# Reshaping a nanobody's loops against a COX assembly protein

The surface this nanobody covers is mostly helical, with exposed aromatic and aliphatic side chains set among arginines and polar amides, and a short loop at one edge. It belongs to a COX assembly mitochondrial protein from Eurotiomycetes. All structures and binding effects here come from computation, and none is an experimental measurement.

Target sequence: MTTTNPRYNLRNPLPLSAAQEAEVKQLYYKRVRAYCAPEIKAFAECAVNRTVTATWVCRAQRLAMNSCMIEHAKPEEEDRAREEWFASHEERRRAKLEEQERVEKRREEVIRMMREDEQRKSEAKAKAAGKSS

Starting nanobody: QVQLQESGGGLVQPGGSLRLSCAASGSDFEFHNMGWYRQVPGKERELVATINFVEVAIFADSARGRFTISRGNAKNTVYLQMNNLKPEDTAVYYCWSERVGEDPEETWGQGTQVTVSS

Residues are numbered sequentially along each chain, not by an antibody scheme. Every replacement is in the nanobody, and each variant is compared with its parent, the best design up to that point.

## Val100→Thr + Pro104→Leu

What happens when CDR3 trades a methyl for a hydroxyl and a proline for a leucine? Val100 rests on the target's Asn66 and Ile70, while Pro104 grazes target Arg62 and Leu63.

The pair is predicted to impair binding. No reliable bound arrangement emerges, so contacts cannot explain the loss, though added polarity or a looser loop could contribute.

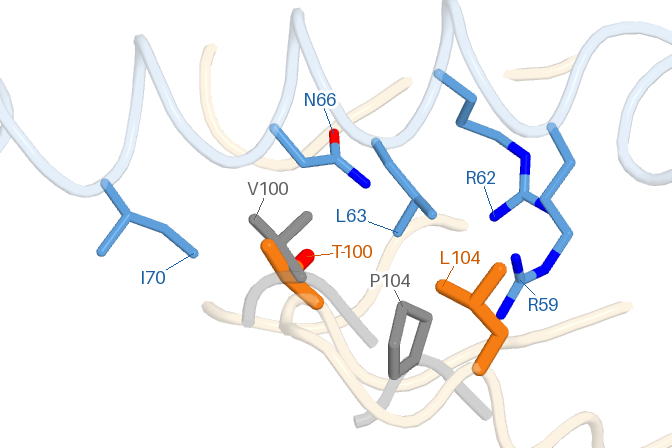
Val100→Thr + Pro104→Leu near target Arg62, Leu63, Asn66 and Ile70, with old side chains gray, new ones orange and target residues blue. In every panel, a dashed line is a polar contact in that particular model; the text follows the consensus of the predictions, so the two can differ.

## Phe53→Leu + Val54→Thr

How does CDR2 respond to a smaller hydrophobe and a polar neighbor? Phe53 lies against target Met69 and Ala73. Val54 touches target Tyr29, Val32 and Arg33, with a backbone hydrogen bond to the arginine.

This variant is expected to be a weaker binder. Leu53 keeps only Met69, and Thr54 retains the packing but loses the hydrogen bond. Either shortfall could be responsible.

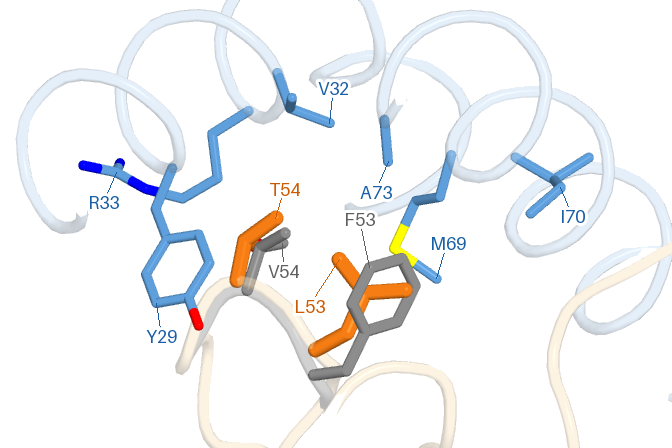
Phe53→Leu + Val54→Thr with target Tyr29, Val32, Arg33, Met69 and Ala73.

## Val100→Pro + Glu102→Asp

What do a ring and a shorter acid do in CDR3? Val100 sits on target Asn66 and Ile70, and Glu102 has no lasting contact.

The combination is computed to be favorable and becomes the parent. Pro100 covers the same residues, and Asp102 also makes no lasting contact. Proline may steady the loop while preserving nonpolar packing, but the two effects cannot be separated.

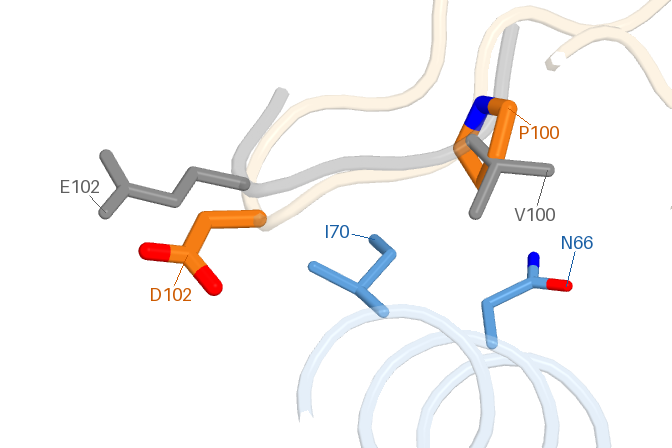
Val100→Pro + Glu102→Asp beside target Asn66 and Ile70.

## Asn33→Phe + Asn52→Met

How do hydrophobic side chains compare with two asparagines? Asn33 in CDR1 hydrogen-bonds to target Asn66, and Asn52 in CDR2 touches target Met69.

Predicted binding is greatly impaired. Phe33 reaches target Phe43, Arg62 and Met65, while Met52 meets Phe43, Met65 and Met69. However, the nanobody's Phe53 leaves target Ile70, and hydrogen bonds to target Asn66 and Tyr29 disappear. Two larger residues converging on one patch may crowd the interface.

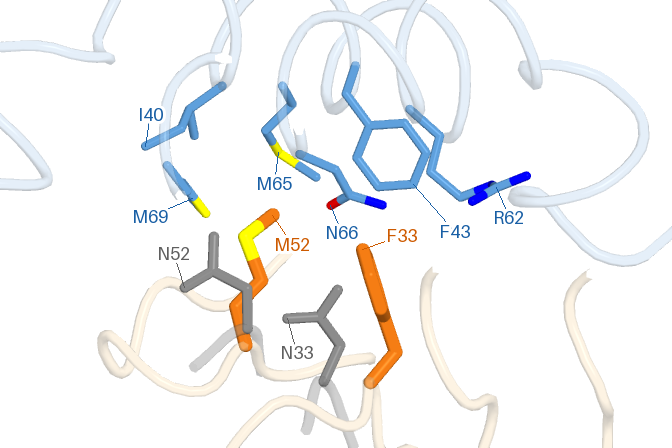
Asn33→Phe + Asn52→Met among target Phe43, Arg62, Met65, Asn66 and Met69.

## Phe31→Tyr + Pro100→Val + Asp102→Glu

What if CDR3 returns to its starting sequence while CDR1 gains a hydroxyl? In this parent, Pro100 contacts target Asn66 and Ile70, but neither Phe31 nor Asp102 consistently touches the target.

The result is expected to be a much weaker binder. Val100 keeps proline's partners, Tyr31 and Glu102 find none, and the nanobody's Glu98 loses its hydrogen bond to target Asn66. Undoing the CDR3 replacements probably contributes, and the tyrosine may too.

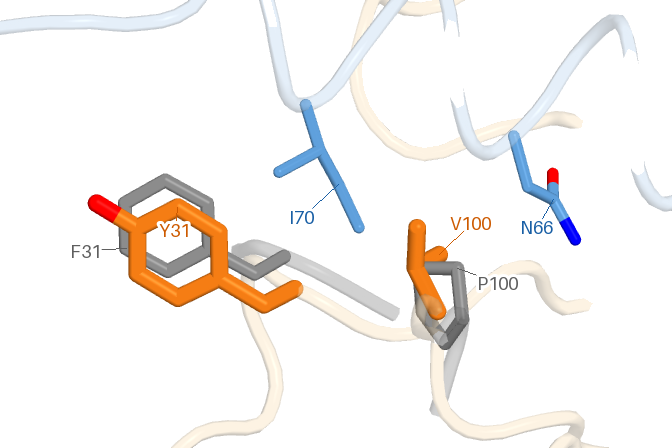
Pro100→Val and Phe31→Tyr, shown with target Asn66 and Ile70.

## Phe53→Met + Glu106→Gln

What follows from removing an aromatic ring and a charge? Phe53 in CDR2 now rests on target Met69 and Ile70, and Glu106 in CDR3 forms a salt bridge with target Arg62.

These replacements are computed to be strongly unfavorable. Met53 keeps Met69 and exchanges Ile70 for Ala73, while Gln106 has no stable partner. The missing ion pair and the missing ring are both plausible causes.

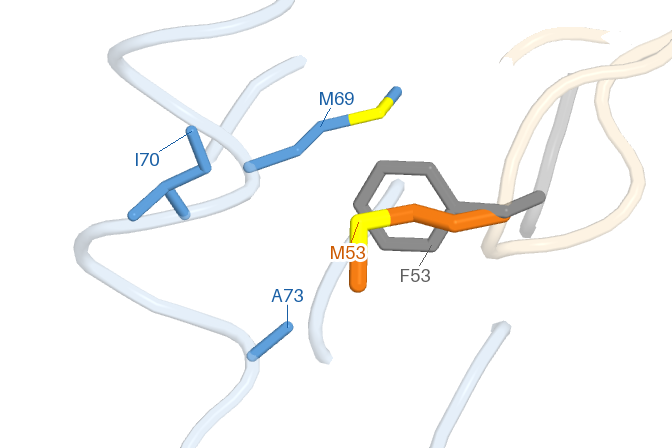
Phe53→Met next to target Met69, Ile70 and Ala73.

## Pro100→Gly + Asp102→Glu

How does CDR3 fare with more flexibility and a longer acid? Pro100 lies on target Asn66 and Ile70, while Asp102 has no regular partner.

This pair is predicted to impair binding severely. Gly100 only brushes those residues, and Glu102 remains unengaged. The nanobody's Phe31 picks up Ile70, and its Lys75 takes over from Asn73 in bonding to target Tyr29. Glycine probably sacrifices both packing and rigidity, though Glu102 may share responsibility.

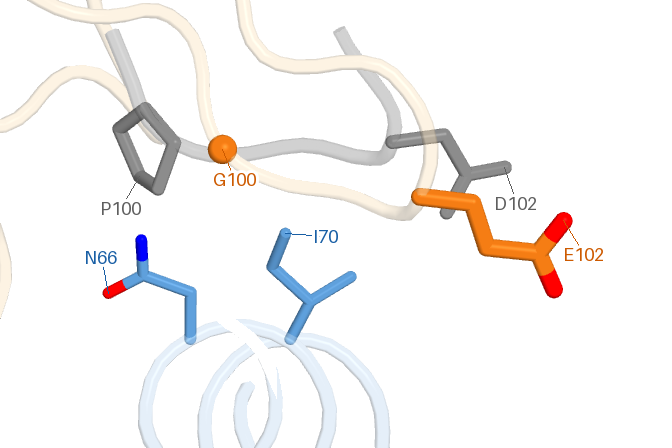
Pro100→Gly + Asp102→Glu near target Asn66 and Ile70.

## Asn52→Tyr + Glu55→Gly

What comes of adding bulk at one CDR2 position and removing it at another? Asn52 touches target Met69. Glu55 hydrogen-bonds to target Gln26 and lies against target Tyr29.

The exchange is computed to be unfavorable. Tyr52 spreads across target Phe43, Met65 and Met69, but Gly55 merely skims target Arg33, and the nanobody's Asn73 loses its bond to Tyr29. The extra packing apparently does not repay these losses.

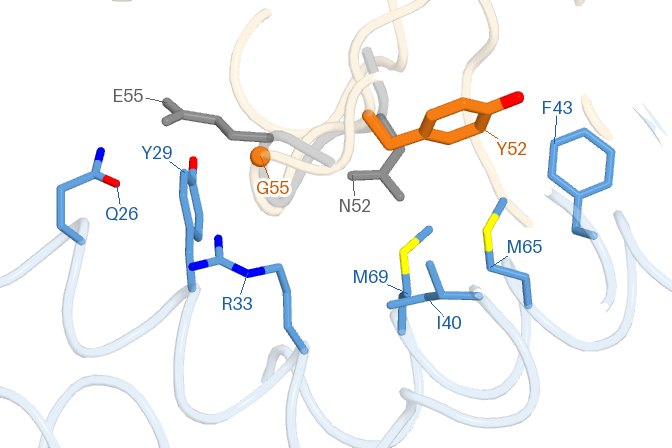
Asn52→Tyr + Glu55→Gly with target Gln26, Tyr29, Arg33, Phe43, Met65 and Met69.

## Asn33→Met + Val56→Ala

What about a flexible hydrophobe in CDR1 and a smaller one in CDR2? Asn33 hydrogen-bonds to target Asn66, and Val56 contacts target Arg33 and Ile40.

The variant is expected to be a stronger binder and takes over as parent. Met33 settles on target Phe43, and Ala56 keeps only Ile40. In CDR3, Asp102 gains a backbone hydrogen bond to target Arg59, Pro104 moves from target Leu63 to Trp56, and Glu98 lets go of Asn66. Methionine may adapt well to the aromatic ring, although alanine could also ease the fit.

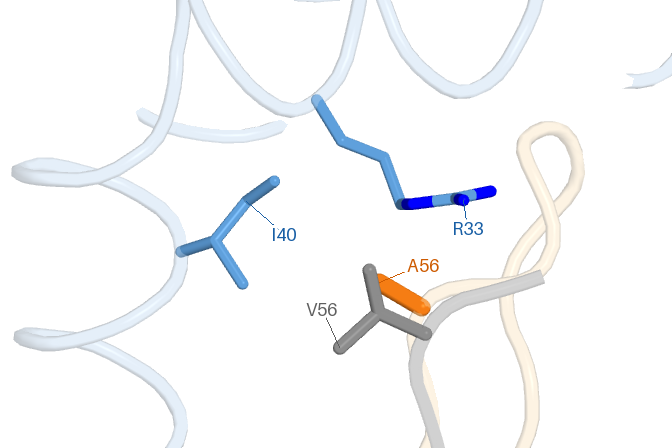
Val56→Ala beside target Arg33 and Ile40.

## Asn52→Val + Phe53→Pro + Ala56→Gly

How does CDR2 take a remodeling that includes its backbone? Asn52 touches target Met69, Phe53 covers target Met69, Ile70 and Ala73, and Ala56 meets target Ile40.

A large impairment of binding is predicted, and the nanobody shifts position. Pro53 lands on target Arg33, Ala37 and Ile40, Val52 makes only glancing contact, and Gly56 has no steady partner. The nanobody's Val54 loses its hold on target Tyr29, Val32 and Arg33, suggesting that the loop no longer fits its original seat.

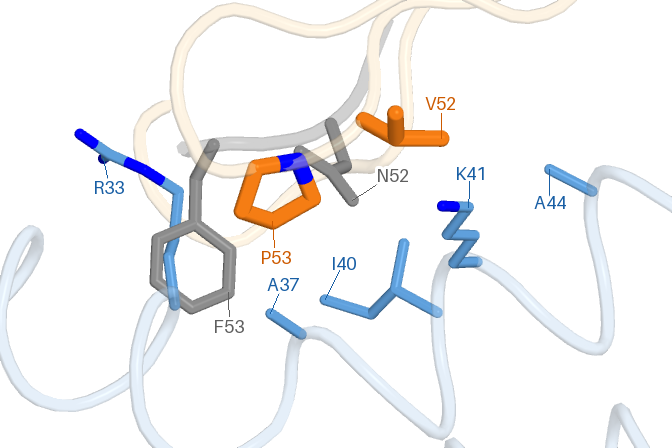
Phe53→Pro and Asn52→Val with target Arg33, Ala37, Ile40, Lys41 and Ala44, the parent overlaid on the variant's pose.

## Met33→Ile + Glu55→Tyr

How do a branched chain in CDR1 and an aromatic ring in CDR2 compare with the current residues? Met33 rests on target Phe43, while Glu55 engages target Gln26 and Tyr29.

The expected result is a far weaker binder. Ile33 touches target Arg62 instead of Phe43, perhaps lacking methionine's reach. Tyr55 keeps Tyr29 but drops the Gln26 hydrogen bond, and the nanobody's Lys75 loses its bond to Tyr29.

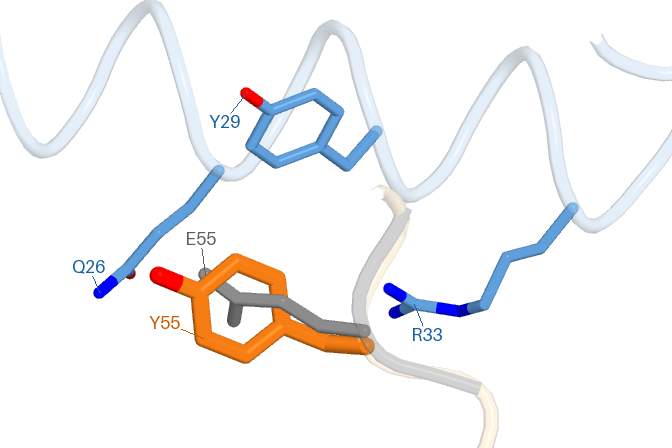
Glu55→Tyr with target Gln26, Tyr29 and Arg33.

## Phe53→Asp + Glu55→Asp

What do two short acids do in CDR2? Phe53 covers target Met69, Ile70 and Ala73, and Glu55 reaches target Gln26 and Tyr29.

Together they are computed to be highly unfavorable, and the complex cannot be modeled with confidence. A charge facing phenylalanine's nonpolar partners would probably be costly, and Asp55 may be too short for Gln26.

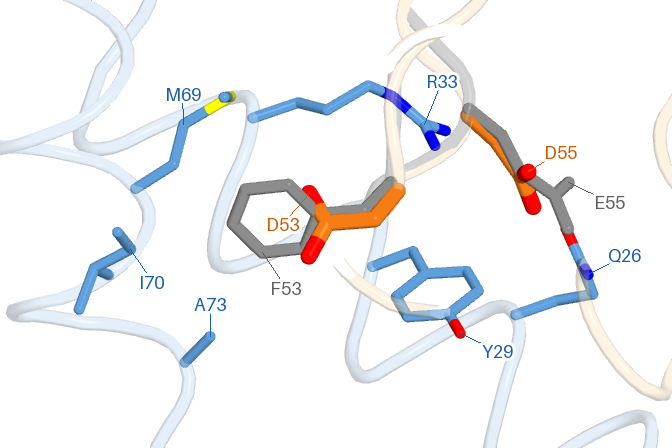
Phe53→Asp + Glu55→Asp, overlaid on the parent's pose, with target Gln26, Tyr29, Met69, Ile70 and Ala73.

## Glu55→Tyr + Ala56→Asp

What if CDR2's negative charge moves along by one position, with tyrosine taking its place? Glu55 contacts target Gln26 and Tyr29, and Ala56 touches target Ile40.

The move is predicted to impair binding. Both new residues keep the packing partners, but the Gln26 hydrogen bond disappears again, as does the bond from nanobody Lys75 to Tyr29. Asp56 also puts a charge against isoleucine, probably a poor match.

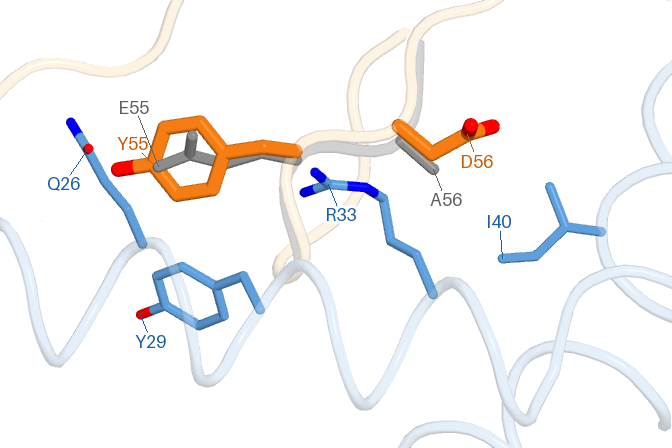
Glu55→Tyr + Ala56→Asp near target Gln26, Tyr29, Arg33 and Ile40.

## Asn52→Ile + Asp102→Pro

What is the effect of making two polar loop positions nonpolar? Asn52 in CDR2 touches target Met69, and Asp102 in CDR3 has a backbone hydrogen bond to target Arg59.

This design is expected to be a considerably weaker binder. Ile52 contacts target Ile40, Phe43 and Met65, while Pro102 loses the bond and only skims target Leu63 and Ile70. The nanobody's Phe53 leaves Ile70 and its Ala56 leaves Ile40, so isoleucine may be displacing its neighbors.

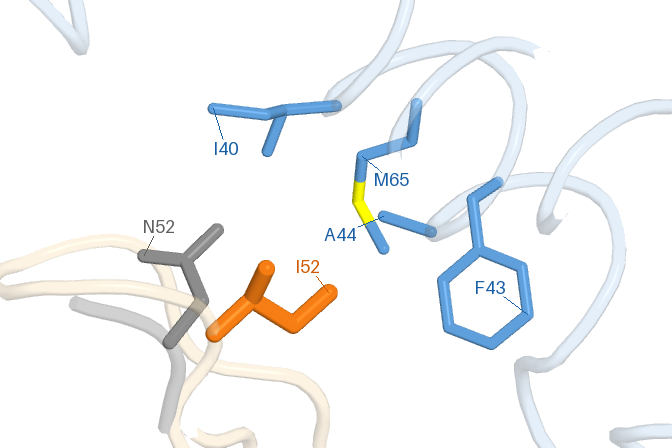
Asn52→Ile with target Ile40, Phe43, Ala44 and Met65, the parent overlaid on the variant's pose.

## Ala57→Pro + Arg99→Gly + Gly101→Asp

How much do side chains with little direct contact matter? Ala57 in CDR2 and Arg99 in CDR3 have no lasting partners, and Gly101 binds target Arg62 through its backbone.

The trio is predicted to improve binding and is carried forward. Pro57 stays out of contact, Gly99 brushes target Arg62 and Asn66, and Asp101 preserves the backbone bond. The nanobody's Pro100 gains a backbone hydrogen bond to Asn66. A more negative CDR3 plausibly suits the nearby arginines, though loop shape could matter as much.

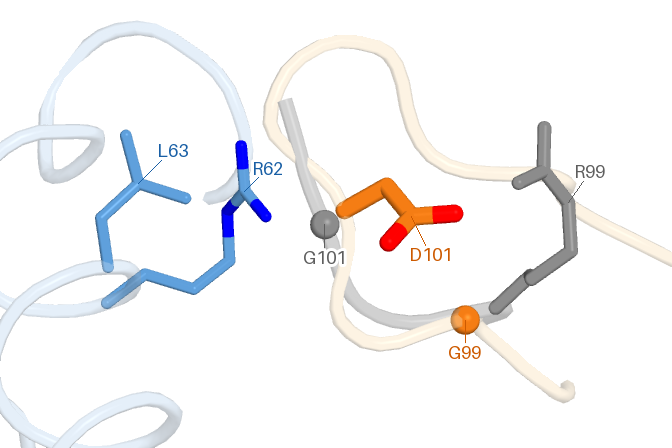
Gly101→Asp and Arg99→Gly beside target Arg62 and Leu63.

## Phe53→Asp + Pro104→Tyr

What happens when CDR2 gives up an aromatic residue and CDR3 gains one? Phe53 lies on target Met69, Ile70 and Ala73, and Pro104 on target Thr55, Trp56 and Arg62.

The swap is computed to be very unfavorable, with no trustworthy placement of the nanobody. Both variants carrying Asp53 behave this way, which casts suspicion on the charge, but the other variant lacking Pro104 does too.

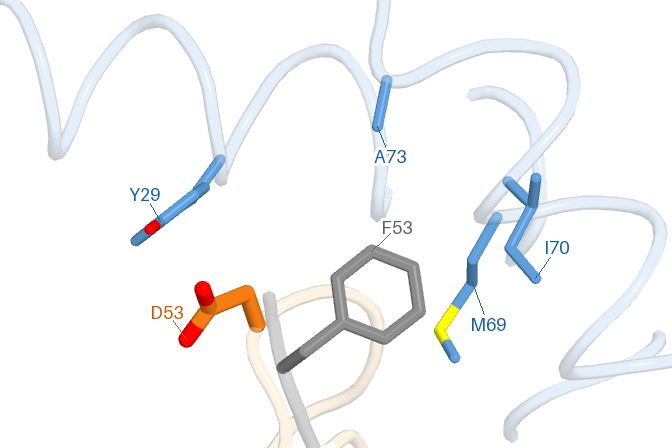
Phe53→Asp, overlaid on the parent's pose, with target Tyr29, Met69, Ile70 and Ala73.

## The resulting nanobody

The best design carries Asn33→Met + Val56→Ala + Ala57→Pro + Arg99→Gly + Val100→Pro + Gly101→Asp + Glu102→Asp. It is expected to be a much stronger binder than the starting nanobody, and its interface is modeled with confidence.

Final sequence: QVQLQESGGGLVQPGGSLRLSCAASGSDFEFHMMGWYRQVPGKERELVATINFVEAPIFADSARGRFTISRGNAKNTVYLQMNNLKPEDTAVYYCWSEGPDDDPEETWGQGTQVTVSS

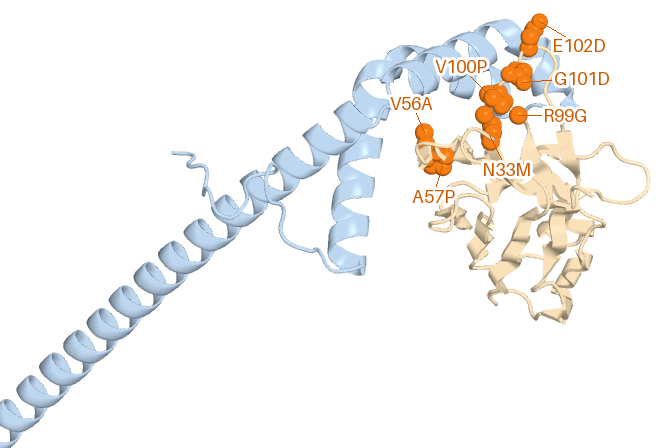
The whole final complex, with the target pale blue, the nanobody pale orange and side chains that differ from the start as orange spheres.

## What this target wants

Because replacements always come in groups, preferences at single positions are inferences. In CDR1 and CDR2, the predictions favor well-fitted nonpolar side chains: flexible Met33 on target Phe43, aromatic Phe53 on target Met69, Ile70 and Ala73, Val54 on target Tyr29, Val32 and Arg33, and small Ala56 on target Ile40. They also favor keeping compact, polar Asn52 and the long acid Glu55, which reaches target Gln26.

In CDR3, the predictions favor prolines for packing, with Pro100 on target Asn66 and Ile70 and Pro104 on target Thr55, Trp56 and Arg62. Acids complement the arginines: in the final model, Glu98 pairs with target Arg62 and Asp102 with target Arg59. The framework, left unchanged, adds Tyr37, Arg45 and Trp108 around target Val52, and Ile58 on target Phe43, Ala44 and Val48.

The predictions argue against charge at nanobody positions 53 and 56, glycine at 100, and hydrophobic replacements at 52, where touching more of the target repeatedly coincides with losing contacts elsewhere.